# Minibinder variants against a DsrE/DsrF-like family protein

The target is an archaeal DsrE/DsrF-like family protein.

Target sequence: MTNLLLVLSKDPYTTEIPNLVLDIGLNARTKKGSGVSLYLVEDGVTAARKSEFGNKLLDAKKKGIRILADDKAVQSRGLDGNLIPGVEIKEISALLDHIVEDNTKVAWF

Starting binder and first baseline: GLKKAAEAKLKEALKLIDKGDLKAAYKYVRENVSKAEAKLIRPELKKKIRKIVADFRKGGKMTYGELKVALADKINVIFYVEVRFGDDDD

Here is the predicted structure of the unmutated complex.
């Protein structure tokens, strides 16, 4: 059984890439039953704001997708207290752990 | 043999990545790497990624900029190989 880690670095309000990444994750989760994590880094953490796009992430969480975010990216953008519920805030070492896992496919957007 | 051919193709793909030409690297892998060669290339790329991660951890500091430069394109080449040829670790 293979887990999928999608690293997202791009703001959903300036490009369509986050919508495509979410579609990839939803297909893997709902059609393949894969363990799927969306790991938000850099400007990608803005995808988890309380907002229209954040509501899409809430729906993805209901379908079993984990949402993680880089602690320093959230802090530096002043997003503490303005994220959708259930976002797991992690230090960079958590990303490195996922990258080296044997049963995890990783893609960086 | 097959192993030497796969090693040469890995070297060429990494060369294209190092030049920053990710589209050419993906095109090269798609057009020139067989499924059998991919089975040999993938574990070597994963080994390189693990080595880079271990070295970053020993250095005592990491930034996402450094991580992106060292790793993201290599990660994405592995992902493309896995999508193209499927998961063969069954």
């Amino acid at each position: 059984m293979t887990n999928l880690l999608l690293v997202l670095s791009k703001d959903p309000y300036t490009t369509e890439i986050p919508n495509l990444v979410l579609d990839i994750g939803l297909n893997a989760r709902t059609k393949k039953g894969s363990g799927v994590s969306l790991y938000l880094v850099e400007d990608g953490v803005t995808a988890a704001r309380k907002s229209e796009f954040g509501n899409k992430l809430l729906d993805a969480k209901k379908k079993g997708i984990r949402i993680l975010a880089d602690d320093k990216a959230v802090q530096s953008r002043g997003l503490d207290g303005n994220l959708i519920p259930g976002v797991e805030i992690k230090e960079i070492s958590a990303l490195l752990d996922h990258i080296v896992e044997d049963n995890t496919k990783v893609a960086w957007f | 043999g097959l192993k030497k051919a796969a090693e040469a193709k890995l070297k060429e793909a990494l060369k294209l990545i190092d030049k920053g030409d990710l589209k050419a690297a993906y095109k090269y892998v798609r057009e020139n790497v067989s499924k059998a060669e991919a089975k040999l290339i993938r574990p070597e790329l994963k080994k390189k990624i693990r080595k880079i991660v271990a070295d970053f951890r020993k250095g005592g500091k990491m930034t996402y900029g450094e991580l992106k430069v060292a790793l993201a394109d290599k990660i994405n080449v592995i992902f493309y190989v896995e999508v193209r040829f499927g998961d063969d670790d069954d």

All structures and binding outcomes here are computed predictions, and none has been checked by experiment.

1. The first design carries V53R+D87P. Binder Val53, in helix 3, rests against target Leu96 and Val100, while loop residue Asp87 only grazes target Thr2 and Lys105. Predicted affinity is far lower, and no reliable complex is modelled. A long, charged side chain probably suits this hydrophobic patch poorly, although the proline may contribute.

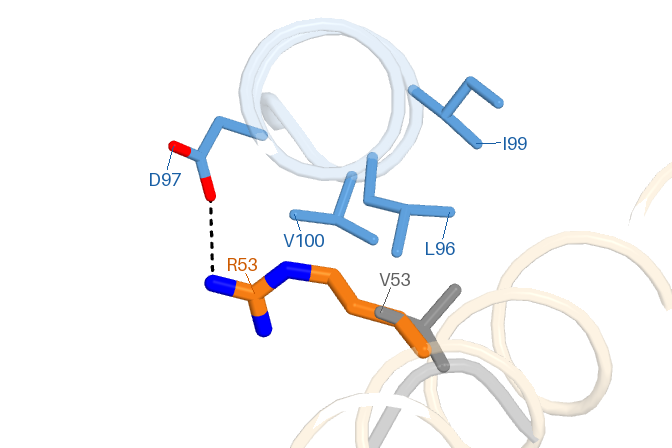
V53R, with the old side chain in gray, the new one in orange, and target Leu96, Asp97, Ile99 and Val100 in blue. Here and below, any dashes link polar atoms that lie close in one sampled model; some don't hold up in repeat predictions, and the text doesn't count them.

2. V53W+Y64L changes the same valine together with Tyr64 of helix 4, which contacts target Val41, Ile92 and Trp108. Computed binding goes down sharply, leaving the binder's placement uncertain. Tryptophan may crowd the valine's site, and leucine may cover less surface than the tyrosine ring.

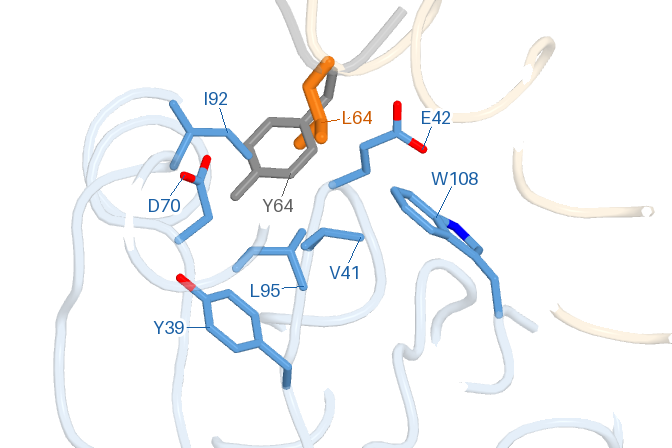
Y64L, with nearby target residues including Val41, Glu42, Ile92 and Trp108.

3. I75Y replaces a helix 4 isoleucine that sits among target Ile99, Val106, Ala107 and Trp108. This single mutation is predicted to be very harmful. No dependable binding mode emerges, which suggests that a site fitting a branched aliphatic side chain cannot take a long ring with a polar tip.

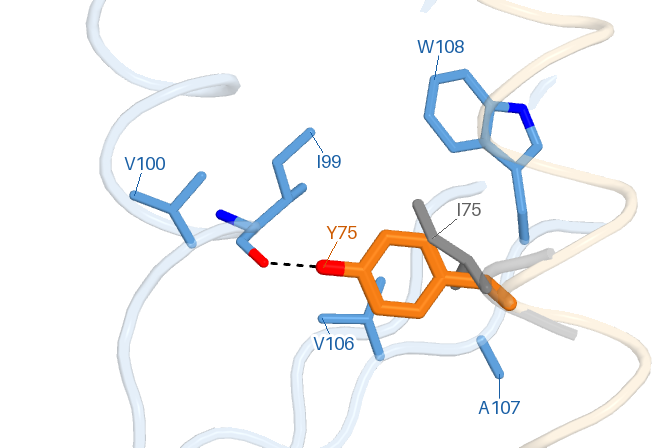
I75Y among target Ile99, Val100, Val106, Ala107 and Trp108.

4. R57H+N76F alters two polar binder residues. Arg57 forms a salt bridge with target Asp97, hydrogen-bonds to the Ser93 backbone and touches Leu96; Asn76 lies against target Trp108 and hydrogen-bonds to its backbone. Predicted affinity is much lower, with no well-defined complex. Histidine is shorter and mostly neutral, and a phenylalanine side chain cannot replace the amide's hydrogen bond, so either could be responsible.

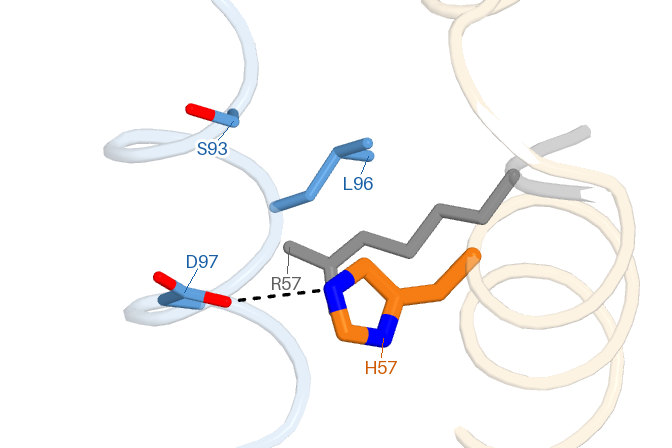
R57H beside target Ser93, Leu96 and Asp97.

5. A72F+I75W enlarges binder Ala72, which touches target Trp108, and Ile75, which contacts target Ile99 and the Val106 to Trp108 strand. Computed binding goes down, and the docking is uncertain. Crowding at position 75 would agree with design 3, though it does not explain why this loss is milder.

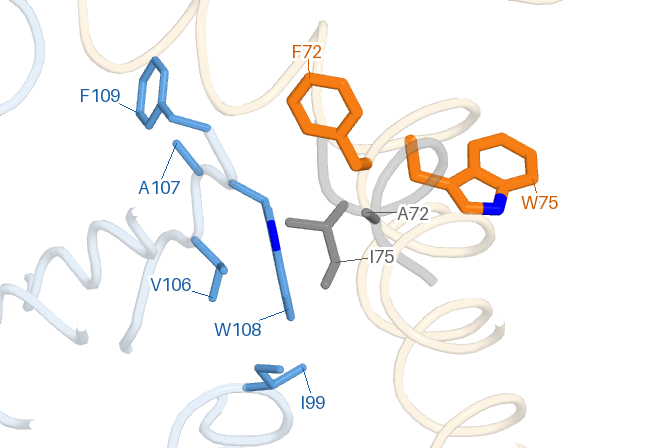
A72F+I75W, with target Ile99, Val106, Ala107, Trp108 and Phe109.

6. In K35R+R57K, binder Lys35 has no stable target contact, whereas Arg57 reaches target Ser93, Leu96 and Asp97. Predicted affinity is essentially unchanged, and the pair is not kept. Arg35 stays off the interface and Lys57 retains only the Asp97 salt bridge, suggesting that charge is the main requirement at position 57.

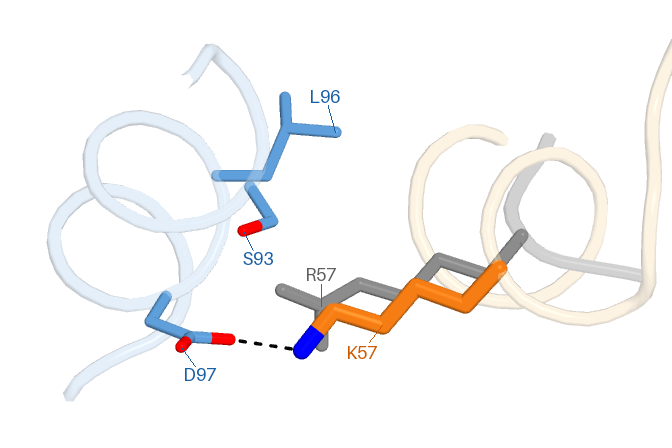
R57K near target Ser93, Leu96 and Asp97.

7. L67K+I75V changes binder Leu67, which leans on target Leu96, and shortens Ile75 over target Ile99 and the Trp108 strand. The pair is predicted to be highly harmful and yields no trustworthy complex. Burying a lysine charge against a leucine is a plausible cause, perhaps compounded by valine's shorter reach.

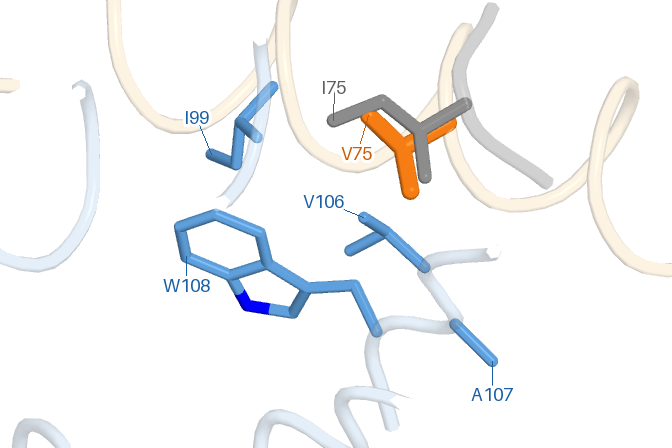
I75V facing target Ile99, Val106, Ala107 and Trp108.

8. Y64R+F79I replaces two aromatic residues of binder helix 4. Tyr64 meets target Val41, Ile92 and Trp108, and Phe79 meets target Leu4, Val106 and Ala107. Predicted affinity is lower, and the bound arrangement is unresolved. Both rings cover nonpolar surface, which a charged arginine and a smaller isoleucine may match less well.

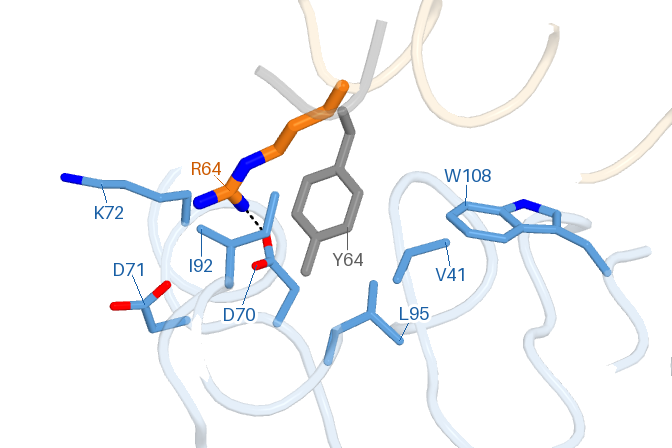
Y64R, with surrounding target residues including Val41, Asp70, Ile92 and Trp108.

9. A72K lengthens the binder alanine that touches target Trp108. Computed binding goes up, and this design becomes the baseline. Lys72 lies against Trp108, despite coming near the like charge of target Lys10. Binder Tyr64 loses its contact with target Val41 but gains a hydrogen bond to Glu42, against which binder Lys68 now also rests. The gain may come from lysine's methylene chain covering the indole ring, from these neighbouring adjustments, or both.

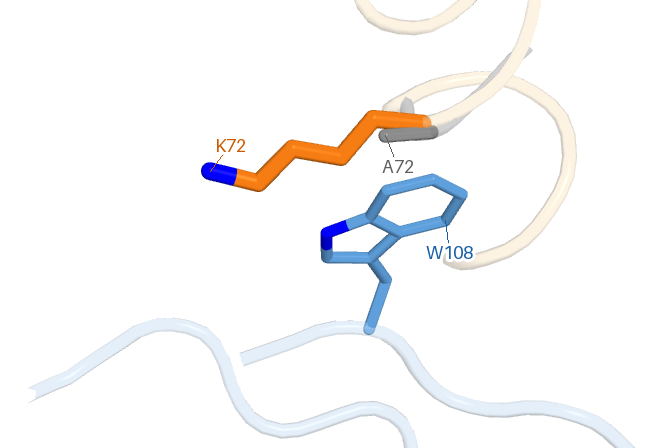
A72K next to target Trp108.

10. A13I+R57K combines a mutation at binder Ala13, off the interface in helix 1, with one at the arginine contacting target Ser93, Leu96 and Asp97. Predicted affinity is far higher, and both mutations are carried forward. Lys57 keeps the Asp97 salt bridge and hydrogen-bonds to Ser93, while binder Phe56 gains contact with target Ile92. Ile13 makes no lasting target contact but might alter the binder's internal packing. R57K brings no gain in the setting of design 6, and neither mutation can take sole credit here.

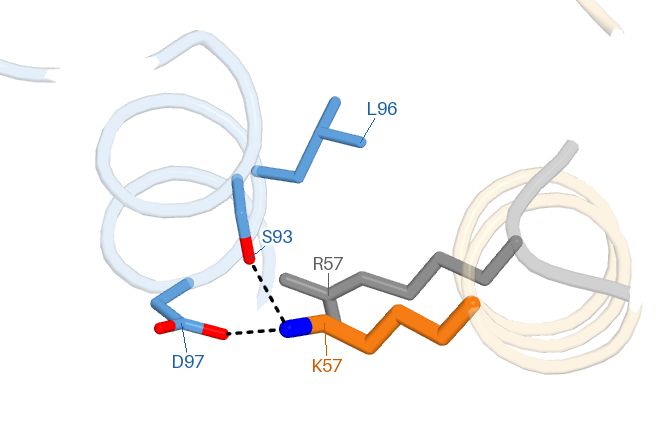
R57K alongside target Ser93, Leu96 and Asp97.

11. Y64F+K68S changes two binder partners of target Glu42: Tyr64 hydrogen-bonds to it, and Lys68 forms a salt bridge with it while touching target Trp108. Computed binding falls steeply. Phe64 preserves the ring's packing and Ser68 still touches Trp108, but both polar links to Glu42 vanish, a likely cause of the loss. Binder Phe56 also leaves target Ile92, and new contacts from binder Lys46 do not compensate.

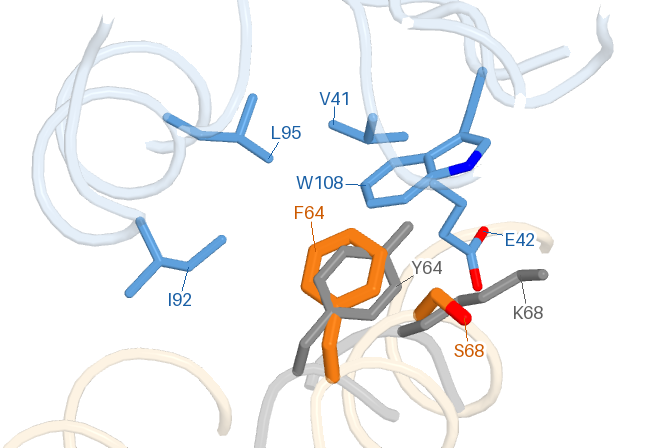
Y64F+K68S, with target Val41, Glu42, Ile92, Leu95 and Trp108.

12. K57R+I75Q restores arginine where binder Lys57 bonds to target Ser93 and Asp97, and replaces Ile75, now against target Ile99, Val106 and Trp108. The combination is predicted to be harmful. Arg57 recovers its original contacts, while Gln75 keeps the isoleucine's neighbours and adds a hydrogen bond to Trp108. That bond may not repay the cost of burying an amide, though the reversal at position 57 could also matter.

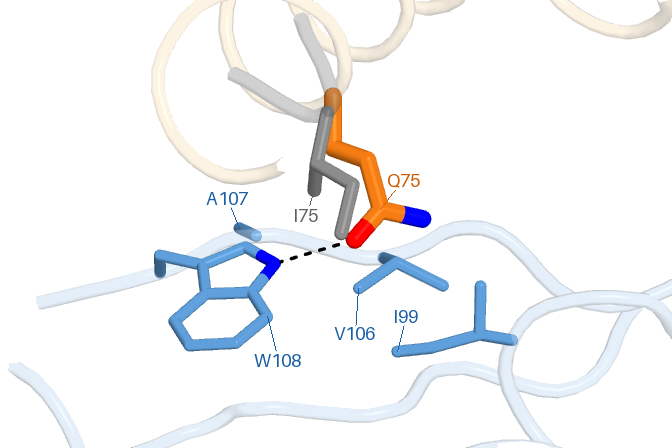
I75Q amid target Ile99, Val106, Ala107 and Trp108.

13. K68F+I75V replaces binder Lys68, on target Glu42 and Trp108, and Ile75, on target Ile99, Val106 and Trp108. Predicted affinity is lower. Phe68 spreads across target Val41, Glu42, Ile92, Leu95 and Trp108, but the salt bridge disappears, as does the hydrogen bond from binder Tyr64 to Glu42. Val75 reaches only Val106. Wider nonpolar contact apparently fails to offset the lost polar links and looser packing.

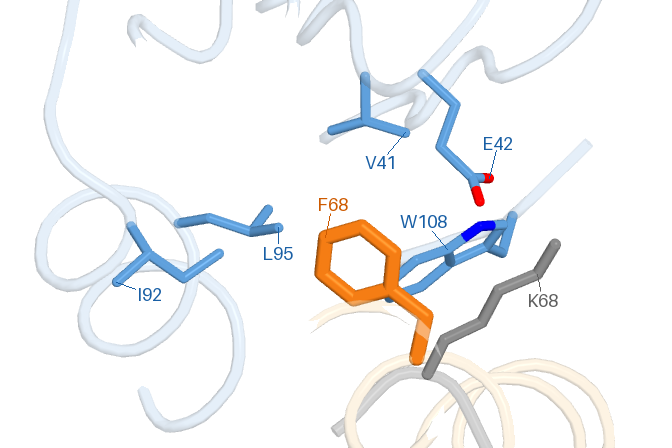
K68F against target Val41, Glu42, Ile92, Leu95 and Trp108.

14. R42K+E82D preserves the charges of binder Arg42, which has no persistent target contact, and Glu82, which touches target Lys105. Computed binding goes up, making this the new baseline. Lys42 remains off the interface, Asp82 still touches Lys105, and binder Phe79 loses a contact with that same lysine. These contacts do not explain the improvement.

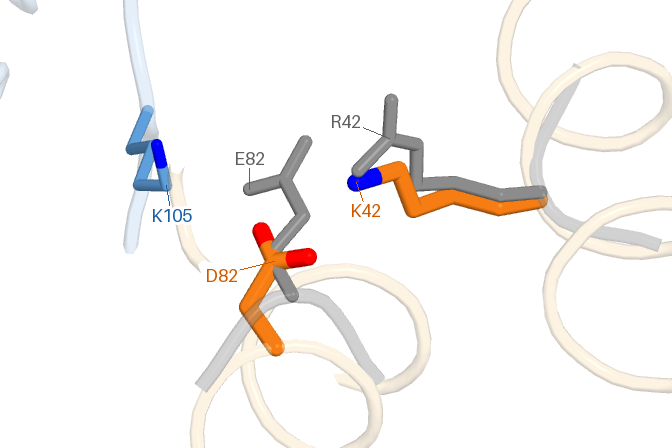
R42K+E82D, shown with target Lys105.

15. K72R+F79N changes binder Lys72, lying on target Trp108, and Phe79, lying on target Ala107. Predicted affinity is much lower. Arg72 stays on Trp108 and Asn79 hydrogen-bonds to the backbone of target Val106, but binder Asn76 loses both its packing and its hydrogen bond with Trp108. Removing the ring may unsettle this end of helix 4, although the arginine's share is unknown.

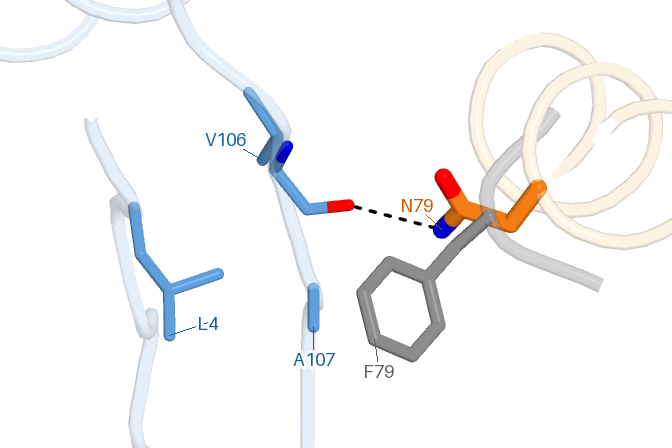
F79N near target Leu4, Val106 and Ala107.

16. K72S+N76S places serines at two binder positions touching target Trp108, including the asparagine that bonds to its backbone. Computed binding goes down by a wide margin. Ser72 maintains contact, but Ser76 scarcely reaches the tryptophan and the hydrogen bond is gone. Serine is probably too short at position 76, and may also give up the benefit of Lys72.

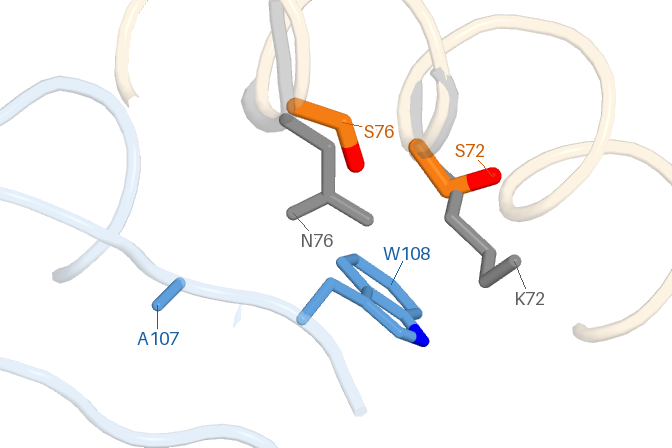
K72S+N76S beside target Ala107 and Trp108.

17. R50K changes a binder arginine in helix 3 that rests on target Val100, hydrogen-bonds to its backbone and forms a salt bridge with Asp102. The mutation is predicted to be harmless but brings no gain, so the baseline stands. Lys50 keeps the packing and salt bridge without the hydrogen bond, which therefore seems dispensable.

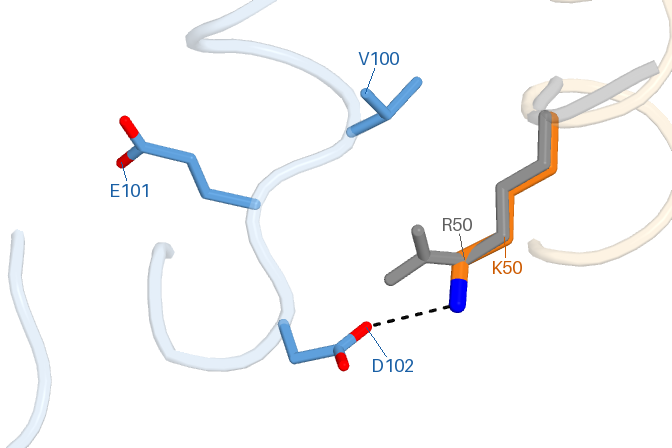
R50K with target Val100, Glu101 and Asp102.

18. F56W+K68N alters binder Phe56, against target Ile92 and Leu96, and Lys68, against target Glu42 and Trp108. Predicted affinity is far lower. Trp56 adds contact with target Ser93, Asn68 loses Glu42, and binder Tyr64 loses its Glu42 hydrogen bond and Trp108 contact. Disruption around Glu42 is a likely cause, as in designs 11 and 13, although the larger ring may contribute.

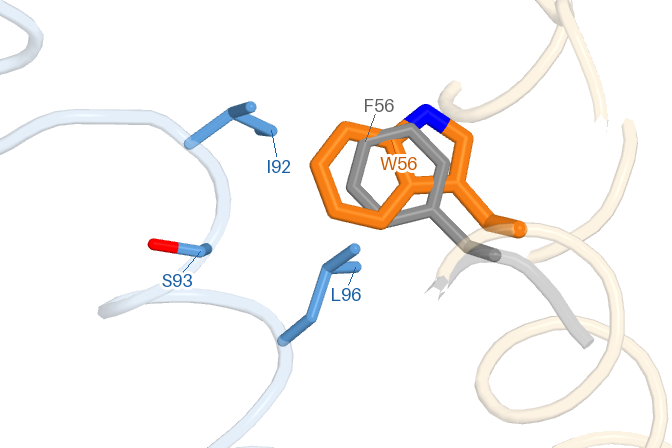
F56W beside target Ile92, Ser93 and Leu96.

19. R50A trims the binder arginine that engages target Val100 and Asp102 to a methyl group. Computed binding stays about level, and the baseline keeps Arg50. Ala50 only brushes Val100 and has no salt bridge, implying that this pairing adds little, perhaps because water competes for it. The hydrogen bond from binder Lys57 to target Ser93 also disappears without evident cost.

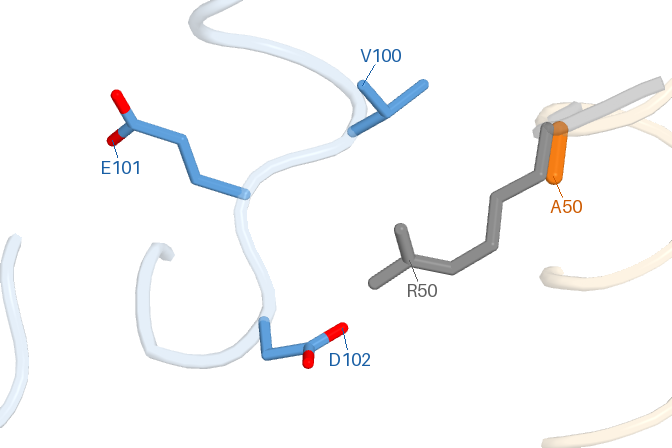
R50A near target Val100, Glu101 and Asp102.

The best design overall is design 14, which carries A13I+R42K+R57K+A72K+E82D. Its interface is modelled with confidence, and its predicted affinity is far higher than that of the starting binder.

Final sequence: GLKKAAEAKLKEILKLIDKGDLKAAYKYVRENVSKAEAKLIKPELKKKIRKIVADFKKGGKMTYGELKVALKDKINVIFYVDVRFGDDDD

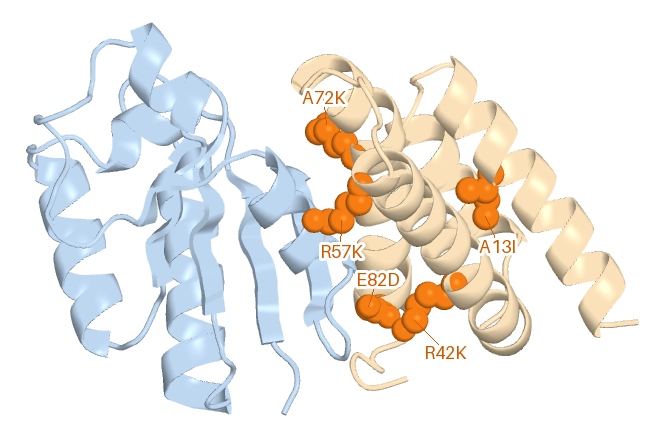
The final complex, with the target in pale blue, the binder in pale orange and the side chains that differ from the start as orange spheres.

The predictions favor a binder whose helices 3 and 4 cover the hydrophobic surface formed by target Ile92, Leu96, Ile99, Val100 and the Val106 to Trp108 strand. On the binder, this means aliphatic side chains at Val53, Leu67 and Ile75, with aromatic rings at Phe56, Tyr64 and Phe79. Around that core, they favor binder Tyr64 and Lys68 bonding to target Glu42, an amide at binder position 76 reaching the target Trp108 backbone, a lysine at binder position 72 against that tryptophan, and a positive charge at binder position 57 facing target Asp97. Binder position 50 tolerates lysine or alanine, while Ile13, Lys42 and Asp82 accompany gains without a clear structural reason.

The predictions disfavor large rings at binder position 75, charged or polar replacements in the hydrophobic core, and mutations that give up the links to target Glu42 or the Trp108 backbone, even when they add contacts elsewhere. Only binder positions 50, 72 and 75 are tested singly, so the other preferences are inferred from paired mutations.